# Side-chain substitutions in a minibinder against a Streptomyces MazG domain protein

The site considered here, on a MazG nucleotide pyrophosphohydrolase domain protein from Streptomyces, poses a problem of mixed chemistry. Its helical surface sets leucine, methionine and isoleucine among glutamates and glutamines, and an adjoining loop carries arginine and lysine. A binder has to cover nonpolar surface without stripping the neighbouring polar groups of water and leaving them unpaired.

The target sequence is: MDQHSAHAPGPADRPAGRPAPRPDRDHDTWTTIDELHDWLEAETGIPPEQDLLLRMLKLSEEVGEVAQAVIGATGQNPRKGATHSWQDVEAELCDVIVTAMVALRTLTPDAATVFAGHVRRVAARPRTPLGP

The starting binder, with 84 residues and three helices, is: SYSNLTKEELIEIIESLKKIIKVLEKIEKKHGNKFVKLVLEVAEKLLKTLSKILNDPDDVNPAAVVPQIETMKIIFDYVVKEFQ

All structures and effects described here are computed predictions, and none has been examined by experiment. Each design is made from, and compared with, the best one so far, called the incumbent.

## Glutamate 41 to tyrosine, valine 42 to isoleucine and proline 67 to glutamine

These substitutions together leave predicted binding unchanged. In the binder's second helix, Ile42 rests against target Leu57 as valine does, while Tyr41 loses the glutamate's marginal contact with target His7. In the third helix, position 67 only grazes target Ser60 with either side chain. The starting design remains the incumbent.

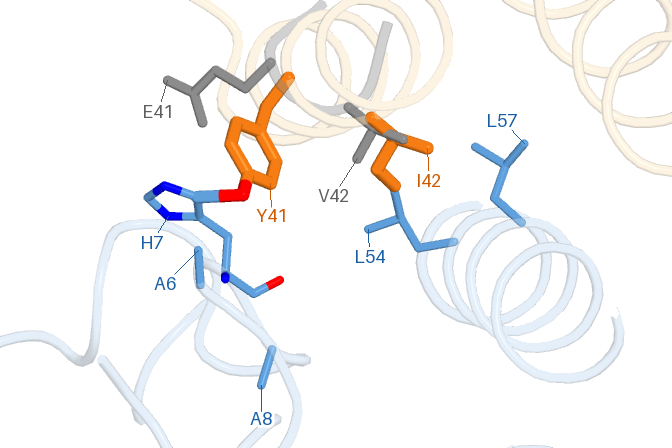
Valine 42 to isoleucine and glutamate 41 to tyrosine near target His7, Leu54 and Leu57, with old side chains gray, new ones orange and target residues blue. Each close-up shows one of several predicted models, with close polar atoms joined by dashes; the text counts only contacts that most of the models share.

## Isoleucine 75 to valine

Predicted binding is improved by valine at position 75. This third-helix residue lies against target Leu53 and Leu57 both before and after losing a methylene group. Elsewhere, binder Asp59 gains a hydrogen bond to target Asn77, and binder Lys45 and Val60 settle against target Glu61 and Gln68 respectively, while binder Asn61 draws away from target Ile71. The smaller side chain may let the whole binder seat differently. Val75 is carried forward.

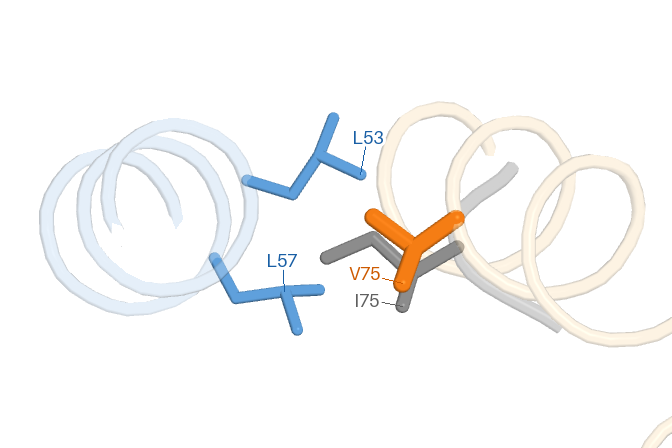
Isoleucine 75 to valine, with target Leu53 and Leu57.

## Aspartate 59 to glutamine

The Gln59 design ranks level with the incumbent. In the loop between the binder's second and third helices, Asp59 makes a hydrogen bond to target Asn77 and a salt bridge with target Lys80. Neutral glutamine exchanges these for a backbone hydrogen bond to target Gln68, and binder Asn61 gains contacts with target Gln68 and Ile71. Gains and losses plausibly cancel, and Asp59 stays.

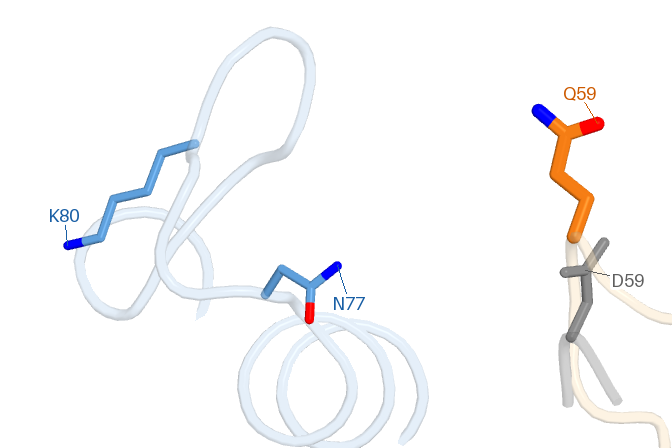
Aspartate 59 to glutamine, with target Asn77 and Lys80.

## Lysine 29 to glutamate, threonine 71 to isoleucine and glutamate 82 to lysine

No change in affinity is expected from this combination. Binder Ile71 meets target Met56 and Leu57 just as threonine does, so its greater hydrophobicity brings no evident benefit in this company. The charge reversals are peripheral: binder position 29 has no lasting target contact, and position 82 only brushes target Gln50. None is retained.

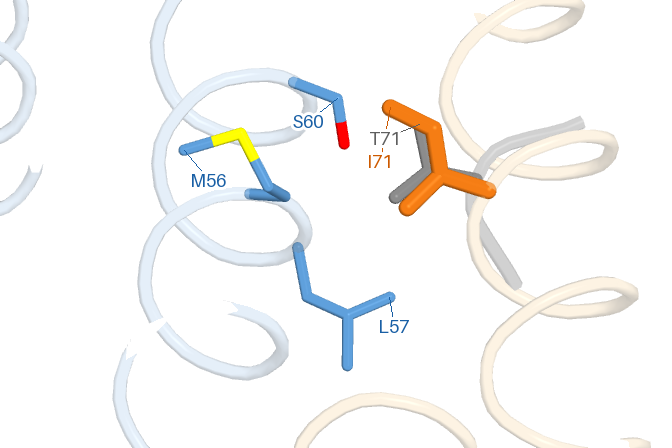
Threonine 71 to isoleucine, with target Met56, Leu57 and Ser60.

## Phenylalanine 35 to glycine, aspartate 56 to histidine and phenylalanine 83 to aspartate

Predicted binding is greatly reduced, and the design is set aside. In the incumbent, the ring of Phe35 covers target Gln50, Leu53 and Leu54, Asp56 pairs with target Arg79, and Phe83 skims target Gln50. The variant cannot be placed reliably on the target, so its contacts are unknown. Glycine removes the ring and tends to destabilize helices, which makes it a likely contributor, but this design cannot separate the three substitutions.

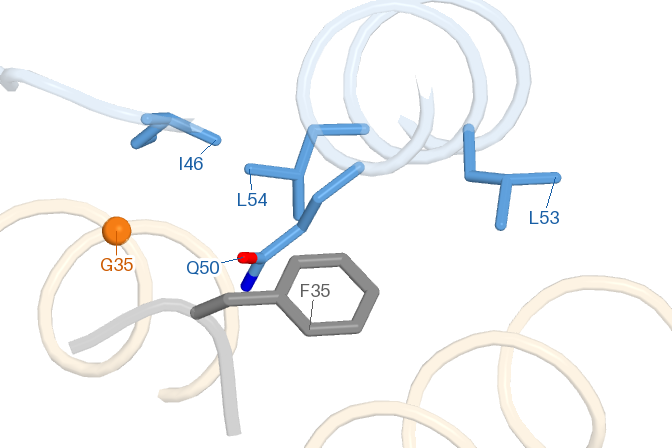
Phenylalanine 35 to glycine, with target Ile46, Gln50, Leu53 and Leu54.

## Aspartate 56 to glutamate

With Glu56, predicted binding is unchanged. The longer loop side chain keeps its charge but loses the salt bridge to target Arg79, and binder Asp59 loses its hydrogen bond to target Asn77. These polar interactions seem to contribute little, perhaps because water competes for them. The incumbent keeps Asp56.

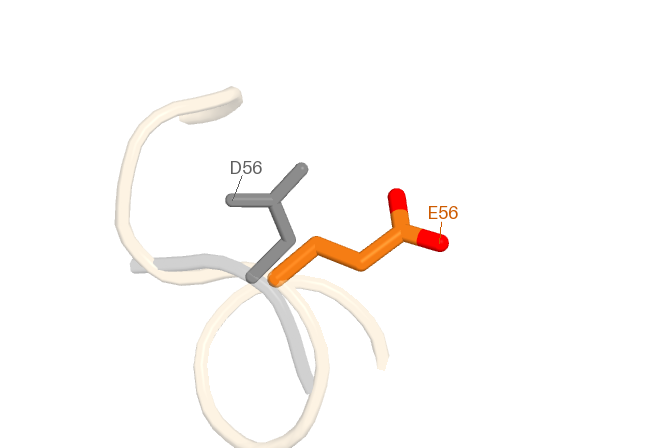
Aspartate 56 to glutamate, with the old binder laid onto the new pose and no target residue near enough to draw.

## Serine 1 to methionine, lysine 81 to glutamate and phenylalanine 83 to tyrosine

This design ranks about the same as the incumbent. Binder positions 1 and 81 have no persistent target contact in either form. Tyr83, which adds a hydroxyl to the ring, turns a glancing contact with target Gln50 into a hydrogen bond, and binder Tyr78 gains one to the same residue. Such bonds may only repay the cost of displacing water. The substitutions are not adopted.

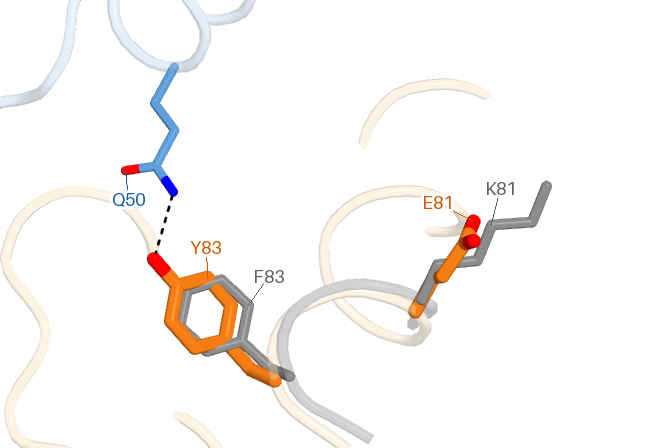
Phenylalanine 83 to tyrosine and lysine 81 to glutamate, with target Gln50.

## Glutamate 82 to asparagine

Asn82 is expected to leave affinity where it is. Near the end of the binder's third helix, glutamate only just reaches target Gln50, and the shorter, neutral asparagine has no steady partner. There is apparently little to lose here, and the incumbent stands.

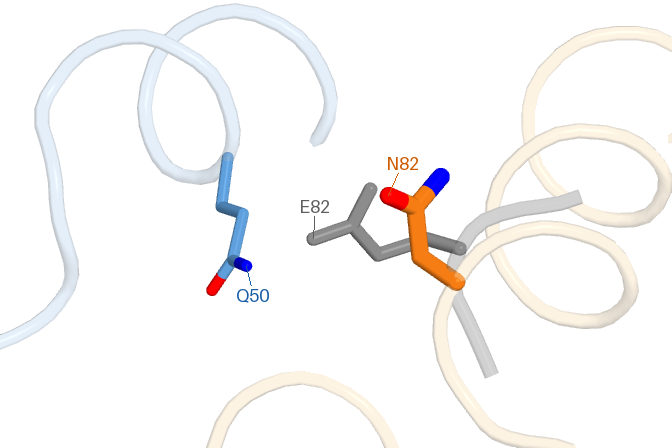
Glutamate 82 to asparagine, with target Gln50.

## Lysine 45 to glutamate, aspartate 56 to tyrosine and valine 60 to methionine

Predicted binding is unaltered by these substitutions. Reversing the charge at binder position 45 removes a salt bridge with target Glu61, and Tyr56 gives up the one with target Arg79. Binder Met60 keeps the valine's contact with target Gln68. Neither ion pair appears essential, although compensation within the set cannot be excluded. Nothing is carried forward.

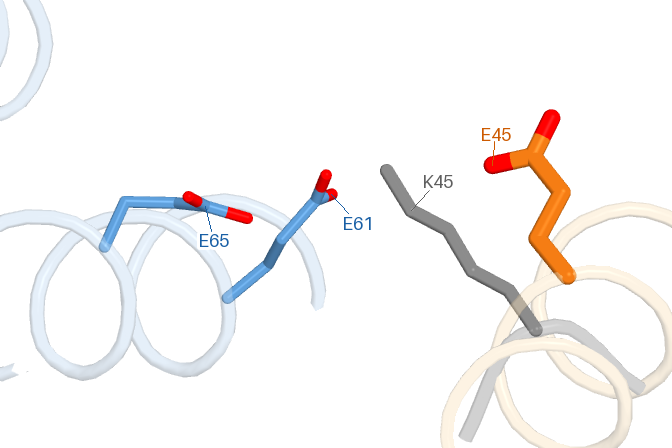
Lysine 45 to glutamate, with target Glu61 and Glu65.

## Valine 42 to leucine

Leucine at position 42 is expected to enhance affinity. Like valine, it sits against target Leu57, and binder Val39 now joins it there. Leucine reaches farther and, lacking a branch at the β-carbon, suits a helix better than valine or isoleucine. Either property could tighten the fit around target Leu57, which would agree with the lack of gain in the design containing Ile42. The Leu42 design becomes the incumbent.

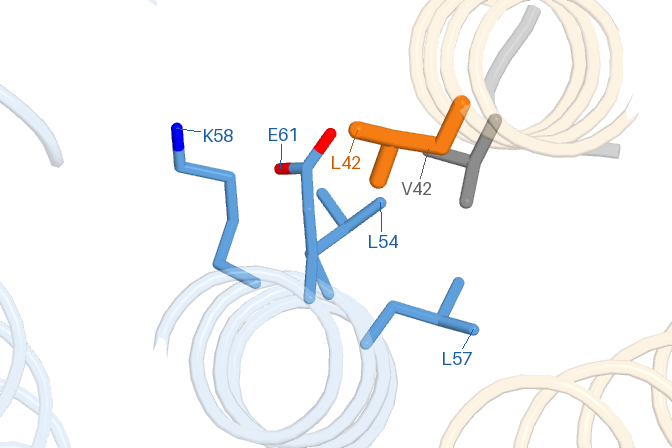
Valine 42 to leucine, with target Leu54, Leu57, Lys58 and Glu61.

## Leucine 42 to lysine, lysine 45 to arginine and asparagine 61 to serine

The resulting design ranks alongside the incumbent. Binder Lys42 maintains the contact with target Leu57, presumably through its methylene chain, suggesting that reach and helical preference matter more here than a wholly nonpolar side chain. Binder Arg45 preserves the salt bridge with target Glu61, and Ser61, like asparagine, scarcely meets target Ile71. The incumbent is retained.

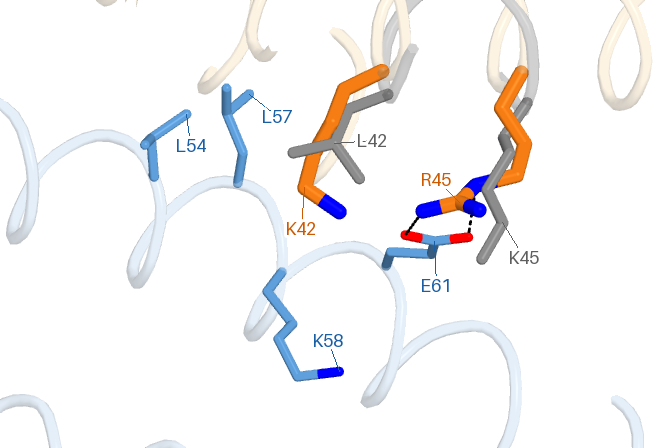
Leucine 42 to lysine and lysine 45 to arginine, with target Leu54, Leu57, Lys58 and Glu61.

## Asparagine 55 to serine

Ser55 makes no appreciable difference to predicted binding. At this position, which ends the binder's second helix, neither small polar side chain engages the target consistently. Asn55 remains.

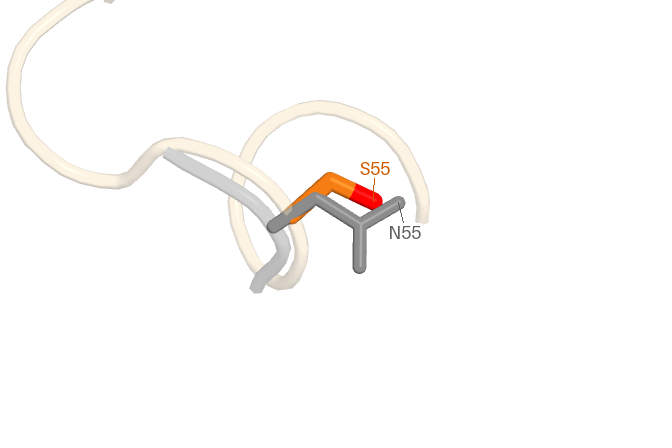
Asparagine 55 to serine, with no target residue close enough to be shown.

## Lysine 45 to arginine, valine 60 to proline and asparagine 61 to valine

This design ranks higher, and all three substitutions enter the incumbent. Arg45 keeps the lysine's salt bridge with target Glu61. In the binder loop, Val60 touches target Gln68, whereas Pro60 lies against target Ile71 and Gln76. Val61 loses the asparagine's faint contact with target Ile71, but binder Pro62 now meets target Ala67 and Ile71. Binder Asp58 and Asp59 give up some packing against the target loop.

Proline restricts the backbone and may hold the loop in a shape that presents both rings to the target. Arg45 also occurs in an earlier design that ranks no higher, which points toward the loop, but no substitution is isolated.

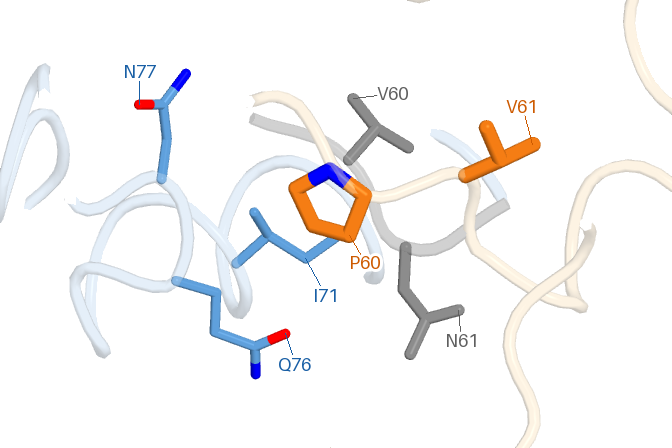
Valine 60 to proline and asparagine 61 to valine, with the old binder laid onto the new pose beside target Ile71, Gln76 and Asn77.

## Glutamine 68 to leucine

Leucine at binder position 68 is expected to reduce affinity sharply. Both side chains extend from the third helix to target Ser60 and Glu61. Binder Thr71 gains a hydrogen bond to target Ser60, and binder Pro60 loses touch with target Gln76, but these small shifts do not explain so large a fall. One possibility is that leucine shields a hydroxyl and a carboxylate from water without offering the polar company of an amide. The binder keeps Gln68.

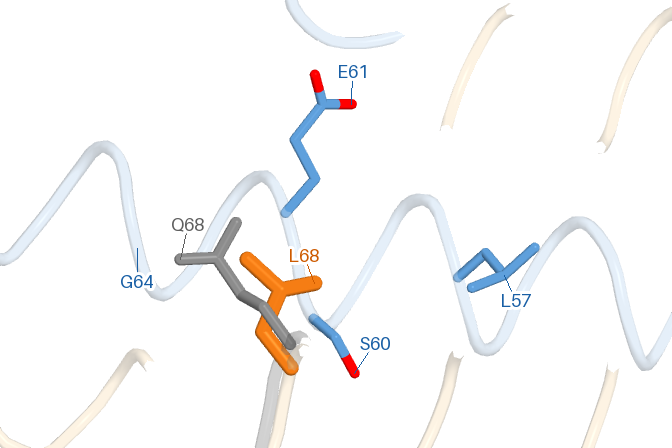
Glutamine 68 to leucine, with target Leu57, Ser60, Glu61 and Gly64.

## Lysine 34 to threonine

Predicted binding holds steady with Thr34. Early in the binder's second helix, Lys34 lies along target Thr44 and forms a hydrogen bond to its backbone. The shorter threonine touches target Ile46 instead, apparently an even exchange. Lys34 is kept.

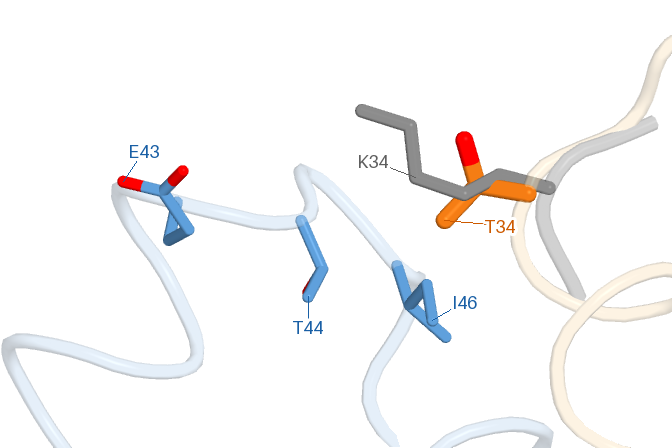
Lysine 34 to threonine, with target Glu43, Thr44 and Ile46.

## Phenylalanine 35 to lysine

The Lys35 design ranks far lower. The incumbent's Phe35 nestles among target Ile46, Gln50, Leu53 and Leu54, whereas the variant yields no dependable bound arrangement. A flexible, charged chain probably cannot replace a broad ring on this largely nonpolar patch. The single substitution isolates the importance of position 35 and agrees with the fall of the design containing Gly35. Phe35 stays.

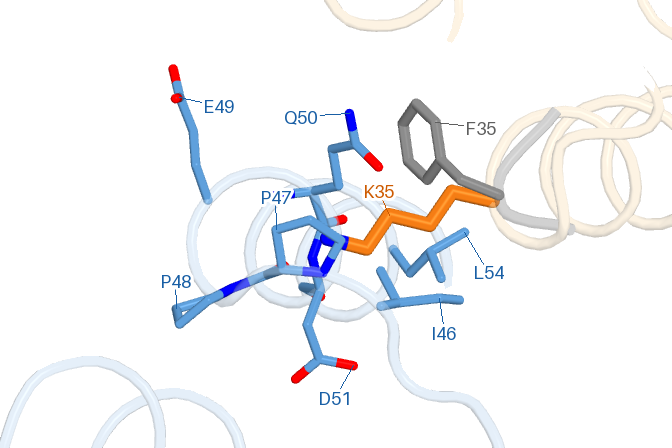
Phenylalanine 35 to lysine, with the variant laid onto the earlier design's pose near target Ile46, Gln50 and Leu54.

## The final design and the preferences of the site

The best design overall combines isoleucine 75 to valine, valine 42 to leucine, lysine 45 to arginine, valine 60 to proline and asparagine 61 to valine. It ranks far higher than the start, and its interface is modelled with confidence.

Its sequence is: SYSNLTKEELIEIIESLKKIIKVLEKIEKKHGNKFVKLVLELAERLLKTLSKILNDPDDPVPAAVVPQIETMKIVFDYVVKEFQ

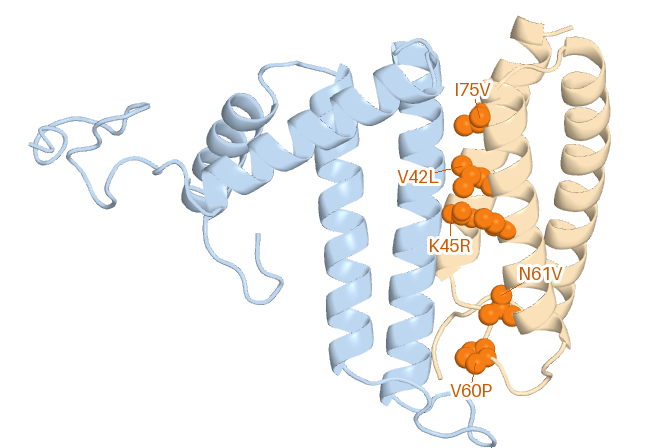
The final complex, with the target pale blue, the binder pale orange and the side chains that differ from the start as orange spheres.

The predictions favor a binder whose second and third helices cover target Leu53, Leu54 and Leu57. Binder Phe35 supplies an aromatic anchor, accompanied by Leu38, Val39, Met72 and Tyr78, which make contact but are not varied here. Size preferences are local: binder position 75 does better with valine than with isoleucine, whereas position 42 favors a longer chain without β-branching, such as leucine. In the binder loop, Pro60 and Val61 are favored as part of a set with Arg45, in an arrangement that brings Pro60 and Pro62 against target Ile71.

Polar contacts are unequal in the predictions. Binder position 68, facing target Ser60 and Glu61, strongly favors polar glutamine over leucine, while the salt bridges and hydrogen bonds at binder positions 34, 45, 56 and 59 can be traded with little effect. Changes at the periphery offer no evident gain. The changes to avoid are removing the ring at binder position 35 and replacing the amide at binder position 68 with a hydrocarbon such as leucine.